Nanobody mutations at the surface of a SAM domain

The target is a SAM domain-containing protein from Clupeocephala, and the chain used here may be only one domain of it. The binder is a nanobody, which usually meets its target through three variable loops: CDR1, CDR2 and CDR3. The model gives the starting design no placement on the target that can be trusted, so its contacts cannot be read. Every structure and every verdict on binding below is a computer prediction; nothing has been measured. Residues are numbered straight along each chain, not by an antibody scheme. Each trial changes the incumbent, the best design so far.

Target sequence: MADLEINPKNKKQRTQLDDTAPSGLPVDENHFLSGNPAHWSVEEVCQFISSLQGCEDLASQFLSQEIDGQALMLLKEEHLMSTMNIKLGPALKICASINSLKD
Starting design: QVQLQESGGGLVEAGGSLRLSCLGSGLIDRFSIMGWFRQAPGKEREFVASIAKVEDTTNYADSVKGRFTISRDNAKNTVYLQMSSLKPEDTAVYYCAGLDYDRRTVWGQGTQVTVSS

A model of the two together, with the target as the first chain:
């Protein structure tokens, strides 16, 4: 996934539904979510959070707070902990996963 | 390891309906998202519909909105795709999929749907 480089190919769910290459993370493709994360709907963000190990129970909060892709890209640990009452561990994992989307 | 098995495919006339089923060999509640993809001959596999474990939130490709409905029955350990108003363009092999831990996708074997004009 270091290849979230400059290529727009990470947006082509249709062309990338089958694993593109075994050389990257072997199970790094989320075939259900593609395209620019900043354009995700609230429902797509909820699905993203649901896919994170250890954070599955938190996805309903993202749905209820109407966090879409633009809001997701702006979130920081302090928002998760103070406003959403998410514990530090999950908050750090969520932020790390969000940051990996920005690369 | 949970395996996914599709059923319910077949030949149907345009305008008709068909229900696909996807049965898990183990509990499907391990999947954060389940859904359906399809692949027509000579084309790439494309997303059709998904249903999340959290609050059963659904998502649909634009080409099937209003015609297809995804649902899950945990008691039967099955995900369904109800297809109505079928068009020849819906002809494809339909695959069930589940998103497992570490973003790994588990795929079924596929079931053929053929819509005749």
């Amino acid at each position: 996934m270091a290849d979230l480089e400059i290529n727009p190919k990470n947006k082509k769910q249709r062309t990338q539904l089958d694993d593109t290459a075994p050389s990257g993370l072997p199970v790094d493709e989320n075939h259900f979510l593609s395209g620019n994360p900043a354009h995700w709907s609230v429902e797509e963000v909820c699905q993203f959070i649901s896919s994170l190990q250890g954070c599955e129970d938190l996805a309903s909060q993202f749905l209820s707070q109407e966090i879409d892709g633009q809001a997701l890209m702006l979130l920081k640990e302090e928002h998760l902990m103070s406003t959403m009452n998410i514990k530090l561990g999950p908050a750090l994992k969520i932020c790390a996963s969000i940051n990996s989307l920005k690369d | 390891q949970v395996q996914l098995q599709e059923s319910g495919g077949g030949l149907v006339e345009a305008g008709g309906s068909l229900r696909l089923s996807c049965l898990g060999s183990g509990l499907i509640d391990r999947f954060s998202i389940m859904g359906w993809f399809r692949q027509a001959p000579g084309k790439e596999r494309e997303f059709v519909a998904s249903i999340a474990k959290v609050e059963d939130t659904t998502n649909y490709a634009d080409s099937v909105k209003g015609r297809f409905t995804i649902s899950r029955d945990n008691a039967k350990n099955t995900v369904y795709l109800q297809m109505s108003s079928l068009k020849p363009e819906d002809t494809a092999v339909y695959y069930c999929a589940g998103l497992d831990y570490d973003r790994r996708t588990v795929w079924g074997q596929g079931t053929q749907v053929t819509v005749s004009s």

Trial 1. The mutations are L99->P + R104->S, both in CDR3, the longest of the binder's loops. What the old leucine and arginine touch is unknown, because the incumbent has no reliable placement. If L99->P + R104->S goes ahead, the incumbent is predicted to remain the better binder of the target, so it stays. The variant has no reliable placement either, and no contact explains the result. Leucine's greasy bulk and arginine's charge are both lost, and either loss could matter.

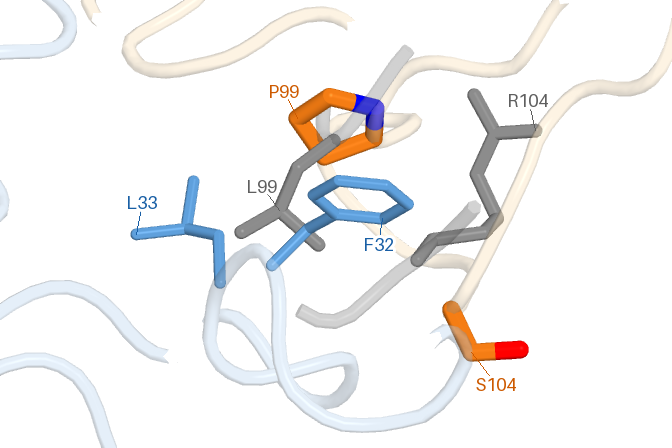
L99->P + R104->S near target residues F32 and L33, with the old binder laid onto the new pose; the old side chains are gray, the new ones orange and the target's residues blue. Here and below, any dashes link polar atoms that lie close in one sampled model; the text goes by what most predictions agree on, which may be fewer bonds.

Trial 2. The mutations are I33->Y + G35->F, both in CDR1, and both put an aromatic ring where a smaller residue was. The old contacts are again unreadable. The predicted change in binding for I33->Y + G35->F is a decrease, and the incumbent stays. The new rings have no dependable position on the target. The added bulk may be hard to accommodate, most of all at G35, where there was no side chain at all.

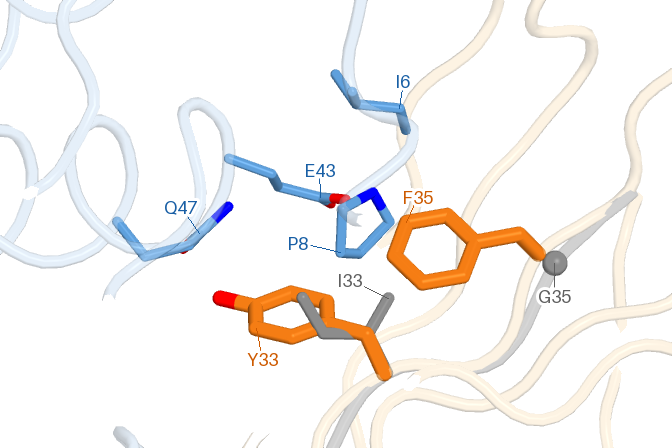
I33->Y + G35->F near target residues I6, P8, E43 and Q47, with the old binder laid onto the new pose.

Trial 3. Four mutations spread over all three loops: S32->G in CDR1, S50->T in CDR2, and G98->R + T105->G in CDR3. None of the old residues has a contact that can be trusted. With these four together, predicted binding weakens, and none is carried forward. The model still finds no convincing pose. With four changes at once, the result cannot be assigned to any one of them.

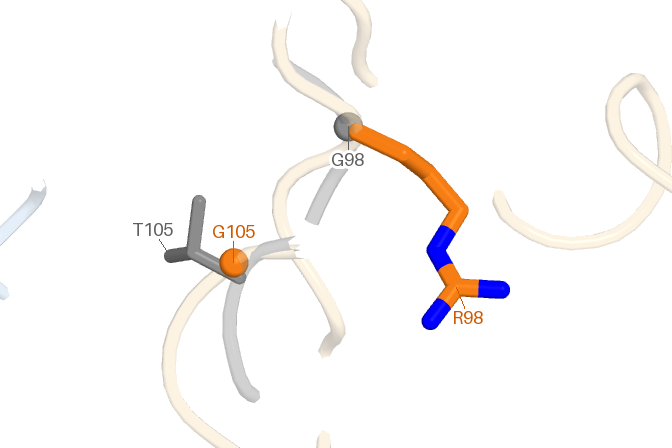
T105->G + G98->R, with the old binder laid onto the new pose; no target residue is close enough to be drawn.

Trial 4. The mutations are L99->R + R103->L in CDR3, which in effect move a positive charge from one end of the loop towards the other. The old contacts remain unknown. If L99->R + R103->L goes ahead, the incumbent is predicted to be the better binder, and it is kept. The new residues have no reliable contacts. One possible reading is that a charge at position 99 is less welcome than a greasy side chain.

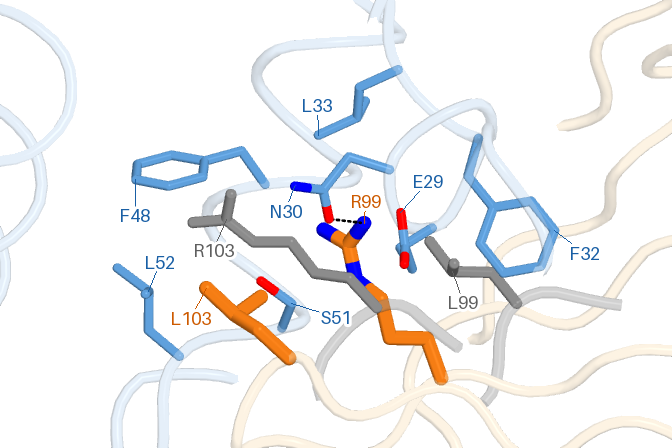
L99->R + R103->L near target residues E29, N30, F32, L33, F48, S51 and L52.

Trial 5. The mutations are G98->Y + R104->E, also in CDR3. One adds a large ring, and the other turns a positive charge into a negative one. Neither old residue has a readable contact. The predicted change in binding for G98->Y + R104->E is a decrease, so the incumbent stands. There is still no firm pose to explain it. The target has many acidic residues, so a new glutamate may be repelled.

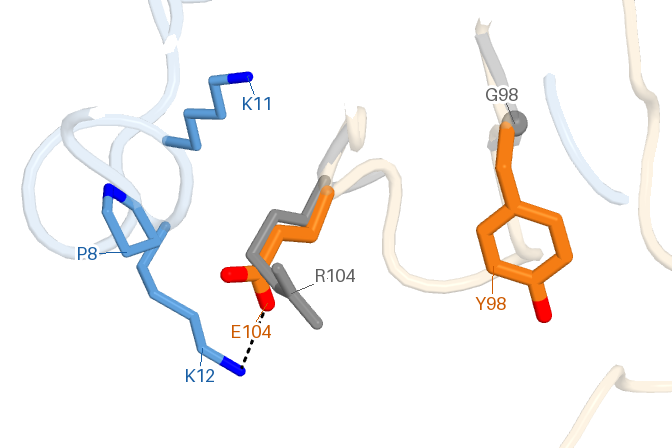
R104->E + G98->Y near target residues P8, K11 and K12, with the old binder laid onto the new pose.

Trial 6. The mutations are L99->P + D102->G in CDR3, where proline is tried again at 99 with a different partner. What L99 and D102 touch is still unknown. With L99->P + D102->G, predicted binding weakens, and the incumbent is unchanged. The variant's placement is unreliable too, so the contacts do not say why. Proline at 99 has now appeared in two weaker variants, though never on its own.

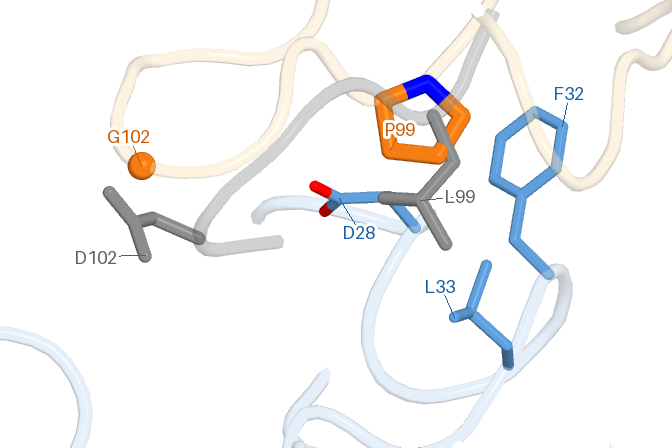
L99->P + D102->G near target residues D28, F32 and L33, with the old binder laid onto the new pose.

Trial 7. The mutations are I33->L in CDR1 and T57->I in CDR2. The first swaps one greasy residue for another, and the second replaces a polar residue with a greasy one. Neither old residue has a known contact. If I33->L + T57->I goes ahead, the incumbent is predicted to be outperformed by a wide margin, and both mutations are carried forward. L33 now lies against the target's F32 and Q47. I57 rests on C46 and A59, and its backbone hydrogen-bonds to Q47. Greasy side chains probably suit the nonpolar parts of this patch, though the trial does not separate the two.

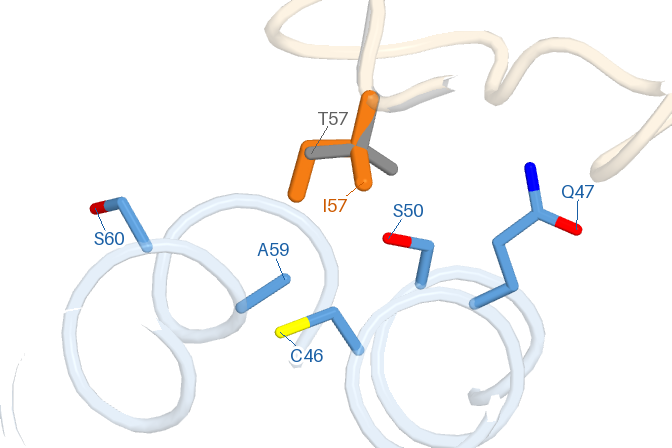
T57->I near target residues C46, Q47, S50, A59 and S60, with the old binder laid onto the new pose.

Trial 8. The mutations are G35->R in CDR1 and I51->K in CDR2. In the incumbent, G35 grazes the target's F32 and I51 grazes Q47. The predicted change in binding for G35->R + I51->K is a large decrease, so neither is kept. The reliable pose is lost, and no new contacts can be read. Two long, charged side chains are probably a poor fit where small or greasy residues sat close to the target.

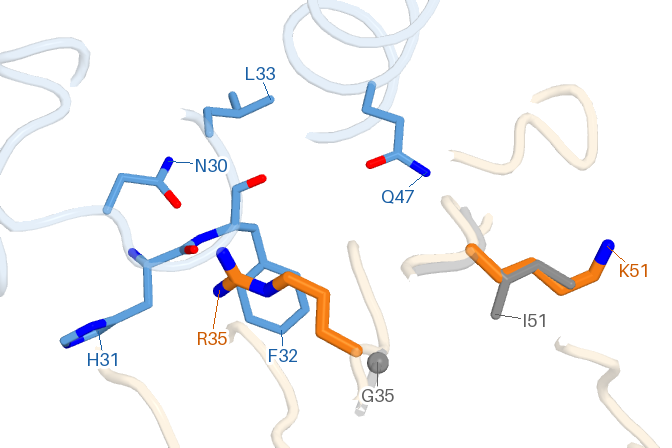
G35->R + I51->K near target residues N30, H31, F32, L33 and Q47, with the variant laid onto the earlier design's pose.

Trial 9. The mutations are S32->Y in CDR1 and V54->N in CDR2. S32 rests on the target's S51, and V54 on E56. With S32->Y + V54->N, predicted binding weakens sharply, and the incumbent stays. Y32 reaches S50, S51 and E56, but N54 holds nothing steadily and the whole pose shifts. N59 gains Q47, while S50 loses its backbone hydrogen bond to Q47, A97 loses F32 and Y101 loses S51. The large tyrosine probably gains its own contacts at the expense of its neighbours'.

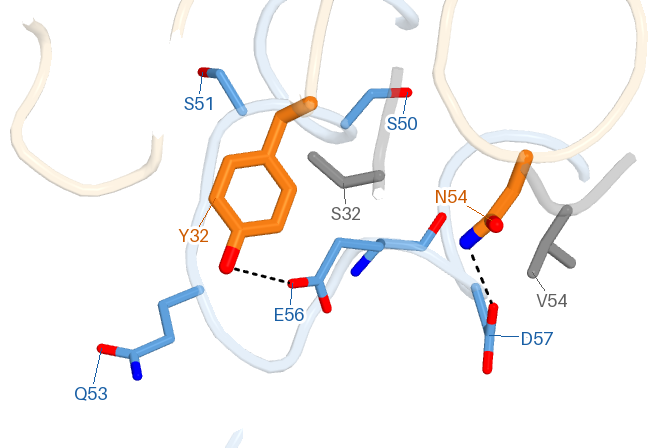
S32->Y + V54->N near target residues S50, S51, Q53, E56 and D57.

Trial 10. The mutations are D102->W + R104->H in CDR3. Neither old residue keeps a steady contact with the target. If D102->W + R104->H goes ahead, the incumbent is predicted to be matched, not beaten, so it stays. W102 still finds no lasting contact, and H104 only brushes the target's V27. Little is gained or lost at the interface, which fits the near-tie.

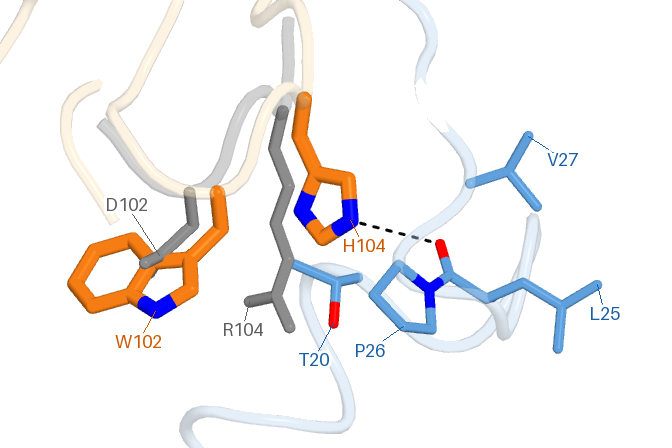
R104->H + D102->W near target residues T20, L25, P26 and V27, with the old binder laid onto the new pose.

Trial 11. The mutations are L33->K in CDR1 and N59->Y in CDR2. L33 lies against the target's F32 and Q47, while N59 lightly touches F32, E44 and Q47. The predicted change in binding for L33->K + N59->Y is a large decrease, and the incumbent is kept. No dependable pose remains. Lysine's charge is probably a poor match for the aromatic F32, but N59->Y may share the blame.

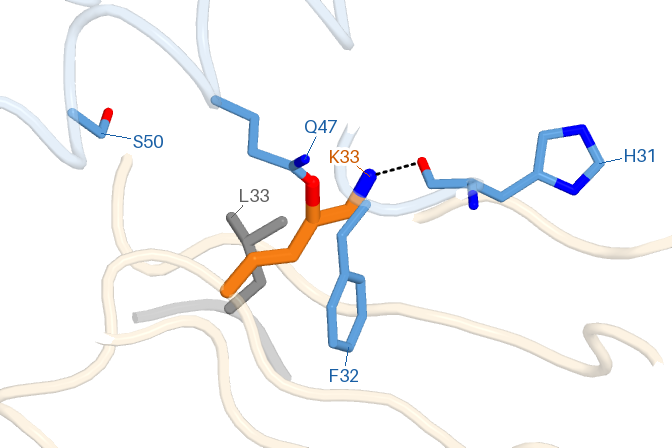
L33->K near target residues H31, F32, Q47 and S50.

Trial 12. The mutations are S32->P in CDR1 and T58->P in CDR2. S32 rests on the target's S51, and T58 makes slight contact with E43 and Q47. With S32->P + T58->P, predicted binding improves, and both prolines join the incumbent. P32 still rests on S51, and P58 still just meets E43 and Q47. The contacts at these positions are the same as before, so they do not explain the gain.

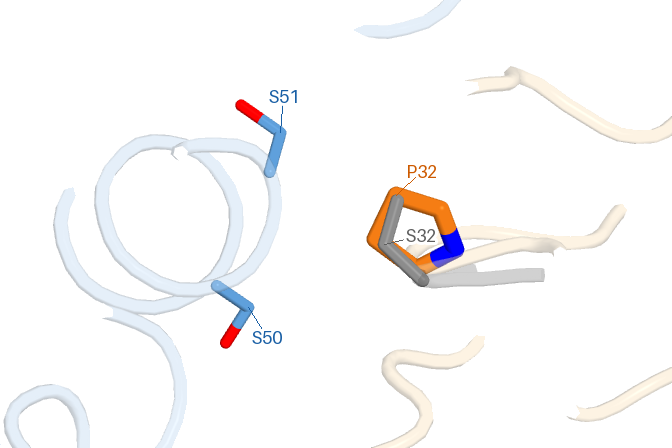
S32->P near target residues S50 and S51.

Trial 13. The mutations are K53->R + E55->G in CDR2 and D102->N + R103->Y in CDR3. K53 and D102 hold nothing steadily, E55 grazes the target's S60 and L63, and R103 hydrogen-bonds to S51. If the four go ahead together, the incumbent is predicted to be outperformed, and all are carried forward. R53 forms a salt bridge with E56, and N102 skims S23 and G24. Y103 lies against N30 and S51 and keeps a hydrogen bond to S51, while G55 touches nothing steadily. I57 trades E43 for A59. The pairing of opposite charges at R53 and E56 probably helps, but the four effects are not separated.

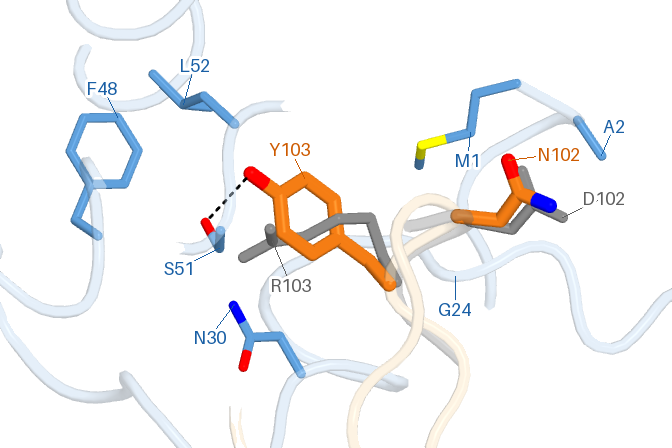
R103->Y + D102->N near target residues M1, A2, G24, N30, F48, S51 and L52, with the old binder laid onto the new pose.

Trial 14. The mutations are D29->S in CDR1 and D56->G in CDR2. Neither aspartate has a steady contact with the target. The predicted change in binding for D29->S + D56->G is a large decrease, so both aspartates stay. The reliable pose disappears. Since neither residue touched the target, lost contacts of their own cannot be the reason.

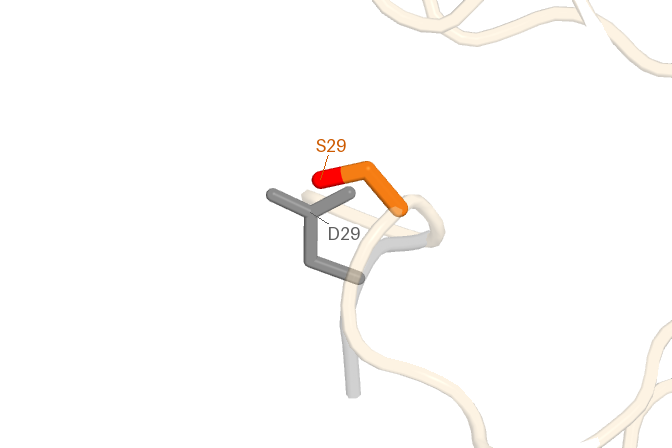
D29->S, with the variant laid onto the earlier design's pose; no target residue is close enough to be drawn.

Trial 15. The mutations are R30->S in CDR1 and, again, D56->G in CDR2. Both old residues sit without a lasting contact. With R30->S + D56->G, predicted binding weakens sharply, and the incumbent stays. The new serine and glycine touch nothing steadily either. Elsewhere, Y101 loses the target's S51 and L52, while Y103's side chain gains a hydrogen bond to the backbone of S51. The lost tyrosine contacts may account for part of the drop.

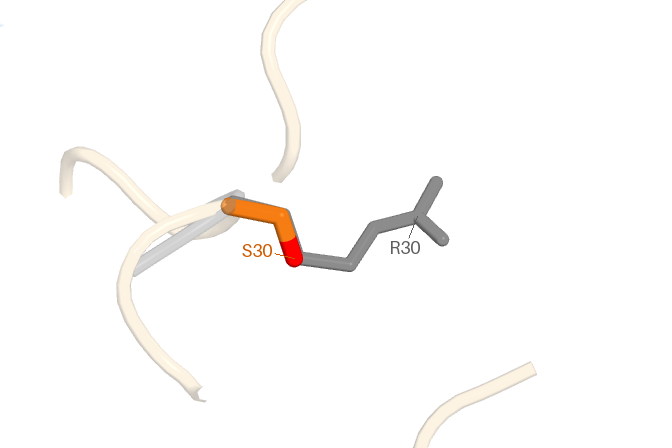
R30->S; no target residue is close enough to be drawn.

Trial 16. The mutations are R30->S in CDR1 and R104->N in CDR3. R30 has no steady contact, and R104 just reaches the target's E29. If R30->S + R104->N goes ahead, the incumbent is predicted to be matched, and it is kept. Neither new residue holds the target. L99 loses N30, T105 loses its hydrogen bond to the backbone of E29, and W107 loses H31. In return, F37 meets N30, F47 meets F32 and Y103 meets D28. The gains appear to offset the losses.

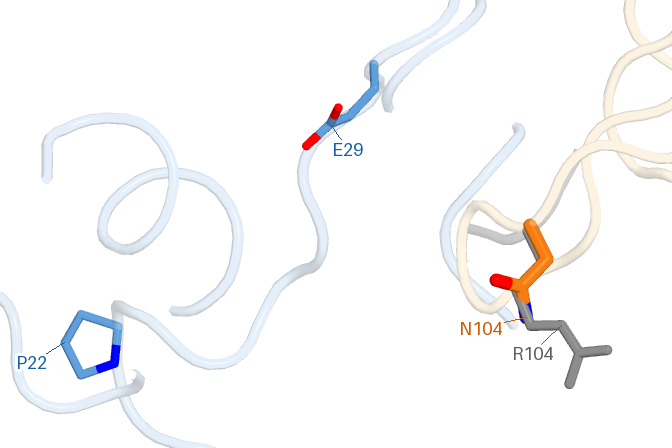
R104->N near target residues P22 and E29.

Trial 17. The mutations are D29->S + R30->S, neighbours in CDR1 with opposite charges. Neither old residue has a steady contact with the target. The predicted change in binding for D29->S + R30->S is a large decrease, and the incumbent stays. The two serines make no lasting contact. Y103 loses its hydrogen bond to S51, and T105 loses the one to the backbone of E29. Fewer polar contacts probably contribute, though T105's bond was also lost in the near-tie before this.

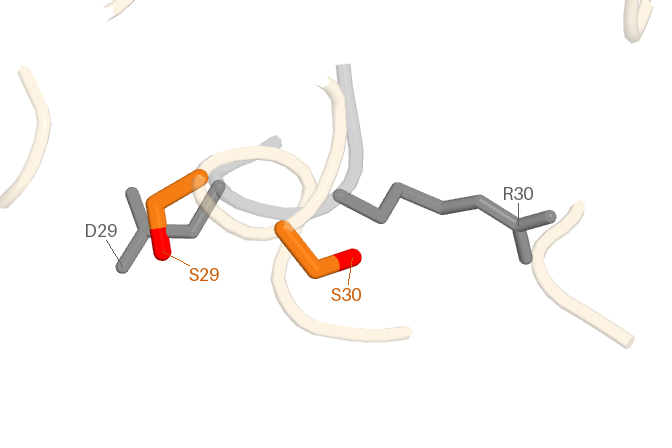
D29->S + R30->S; no target residue is close enough to be drawn.

Trial 18. The mutations are D56->G in CDR2 and R104->N in CDR3. D56 has no steady contact, and R104 lightly meets the target's E29. With D56->G + R104->N, predicted binding holds steady, so the incumbent is kept. The pose shifts, and neither new residue has a lasting contact. F47 gains F32, while L99 loses N30 and T105 loses its hydrogen bond to the backbone of E29. The contacts do not fully explain why the balance holds.

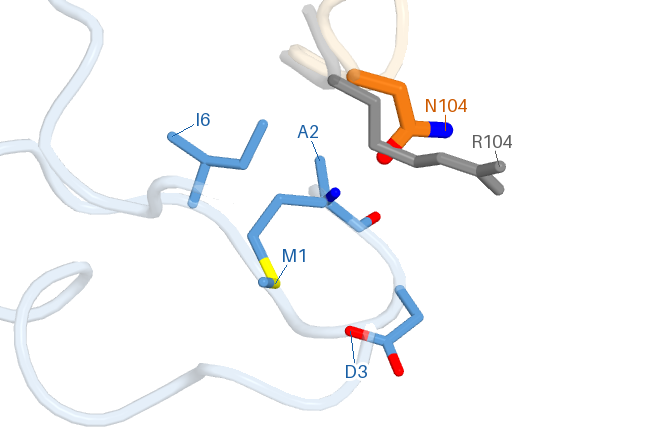
R104->N near target residues M1, A2, D3 and I6, with the old binder laid onto the new pose.

Trial 19. The mutations are V54->I in CDR2 and L99->I in CDR3, both from one greasy residue to another. V54 lies against the target's E56 and D57, and L99 against N30 and F32. If V54->I + L99->I goes ahead, the incumbent is predicted to be much the better binder, and it stays. No dependable pose remains. Polarity barely changes, so side-chain size or shape is the likelier cause, at one position or both.

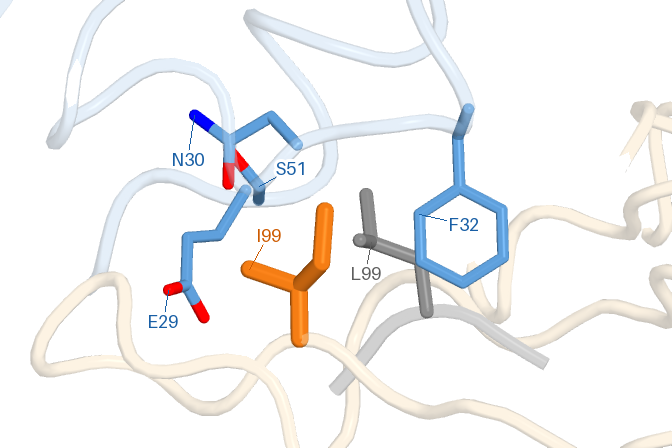
L99->I near target residues E29, N30, F32 and S51.

The best design is therefore the incumbent from trial 13, which carries S32->P, I33->L, K53->R, E55->G, T57->I, T58->P, D102->N and R103->Y. It is predicted to bind far better than the starting design, and its modelled interface is confident.

Final design: QVQLQESGGGLVEAGGSLRLSCLGSGLIDRFPLMGWFRQAPGKEREFVASIARVGDIPNYADSVKGRFTISRDNAKNTVYLQMSSLKPEDTAVYYCAGLDYNYRTVWGQGTQVTVSS

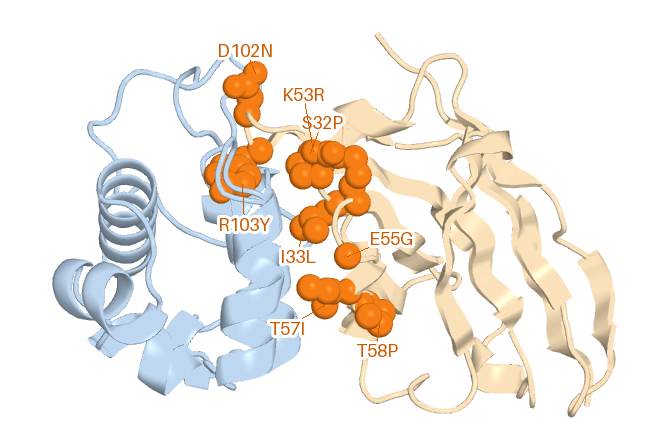
The whole final complex, with the target pale blue, the binder pale orange and the side chains that differ from the start shown as orange spheres.

What this target wants from a binder, as far as the predictions go, is a greasy centre with polar contacts around it. The centre forms around the target's F32, Q47, C46 and A59. There the predictions favor leucine at 33 and isoleucine at 57, with A97 and L99 also against F32. Tyrosine and lysine at 33 both appear in weaker variants, as do proline, arginine and isoleucine at 99, always with other mutations. Position 35 is best left as glycine, since both larger residues tried there came with weaker predicted binding.

Around the centre, the target's E56 favors arginine at 53, and S51 is met by Y101, Y103 and P32. S50 hydrogen-bonds to Q47, and T105 to the backbone of E29, though two near-ties do without the T105 bond. V54 lies against E56 and D57, and neither asparagine nor isoleucine is a promising replacement. Proline at 32 is favored over the larger tyrosine, again only in combination.

The target's acidic residues do not make positive charge welcome everywhere: arginine at 35 with lysine at 51, and lysine at 33, go with large predicted losses. Residues without contacts can matter too. D29->S is in two much weaker variants, so D29 is safer kept. R30->S and D56->G are each tolerated alongside R104->N but not with each other, so their effects depend on the company they keep.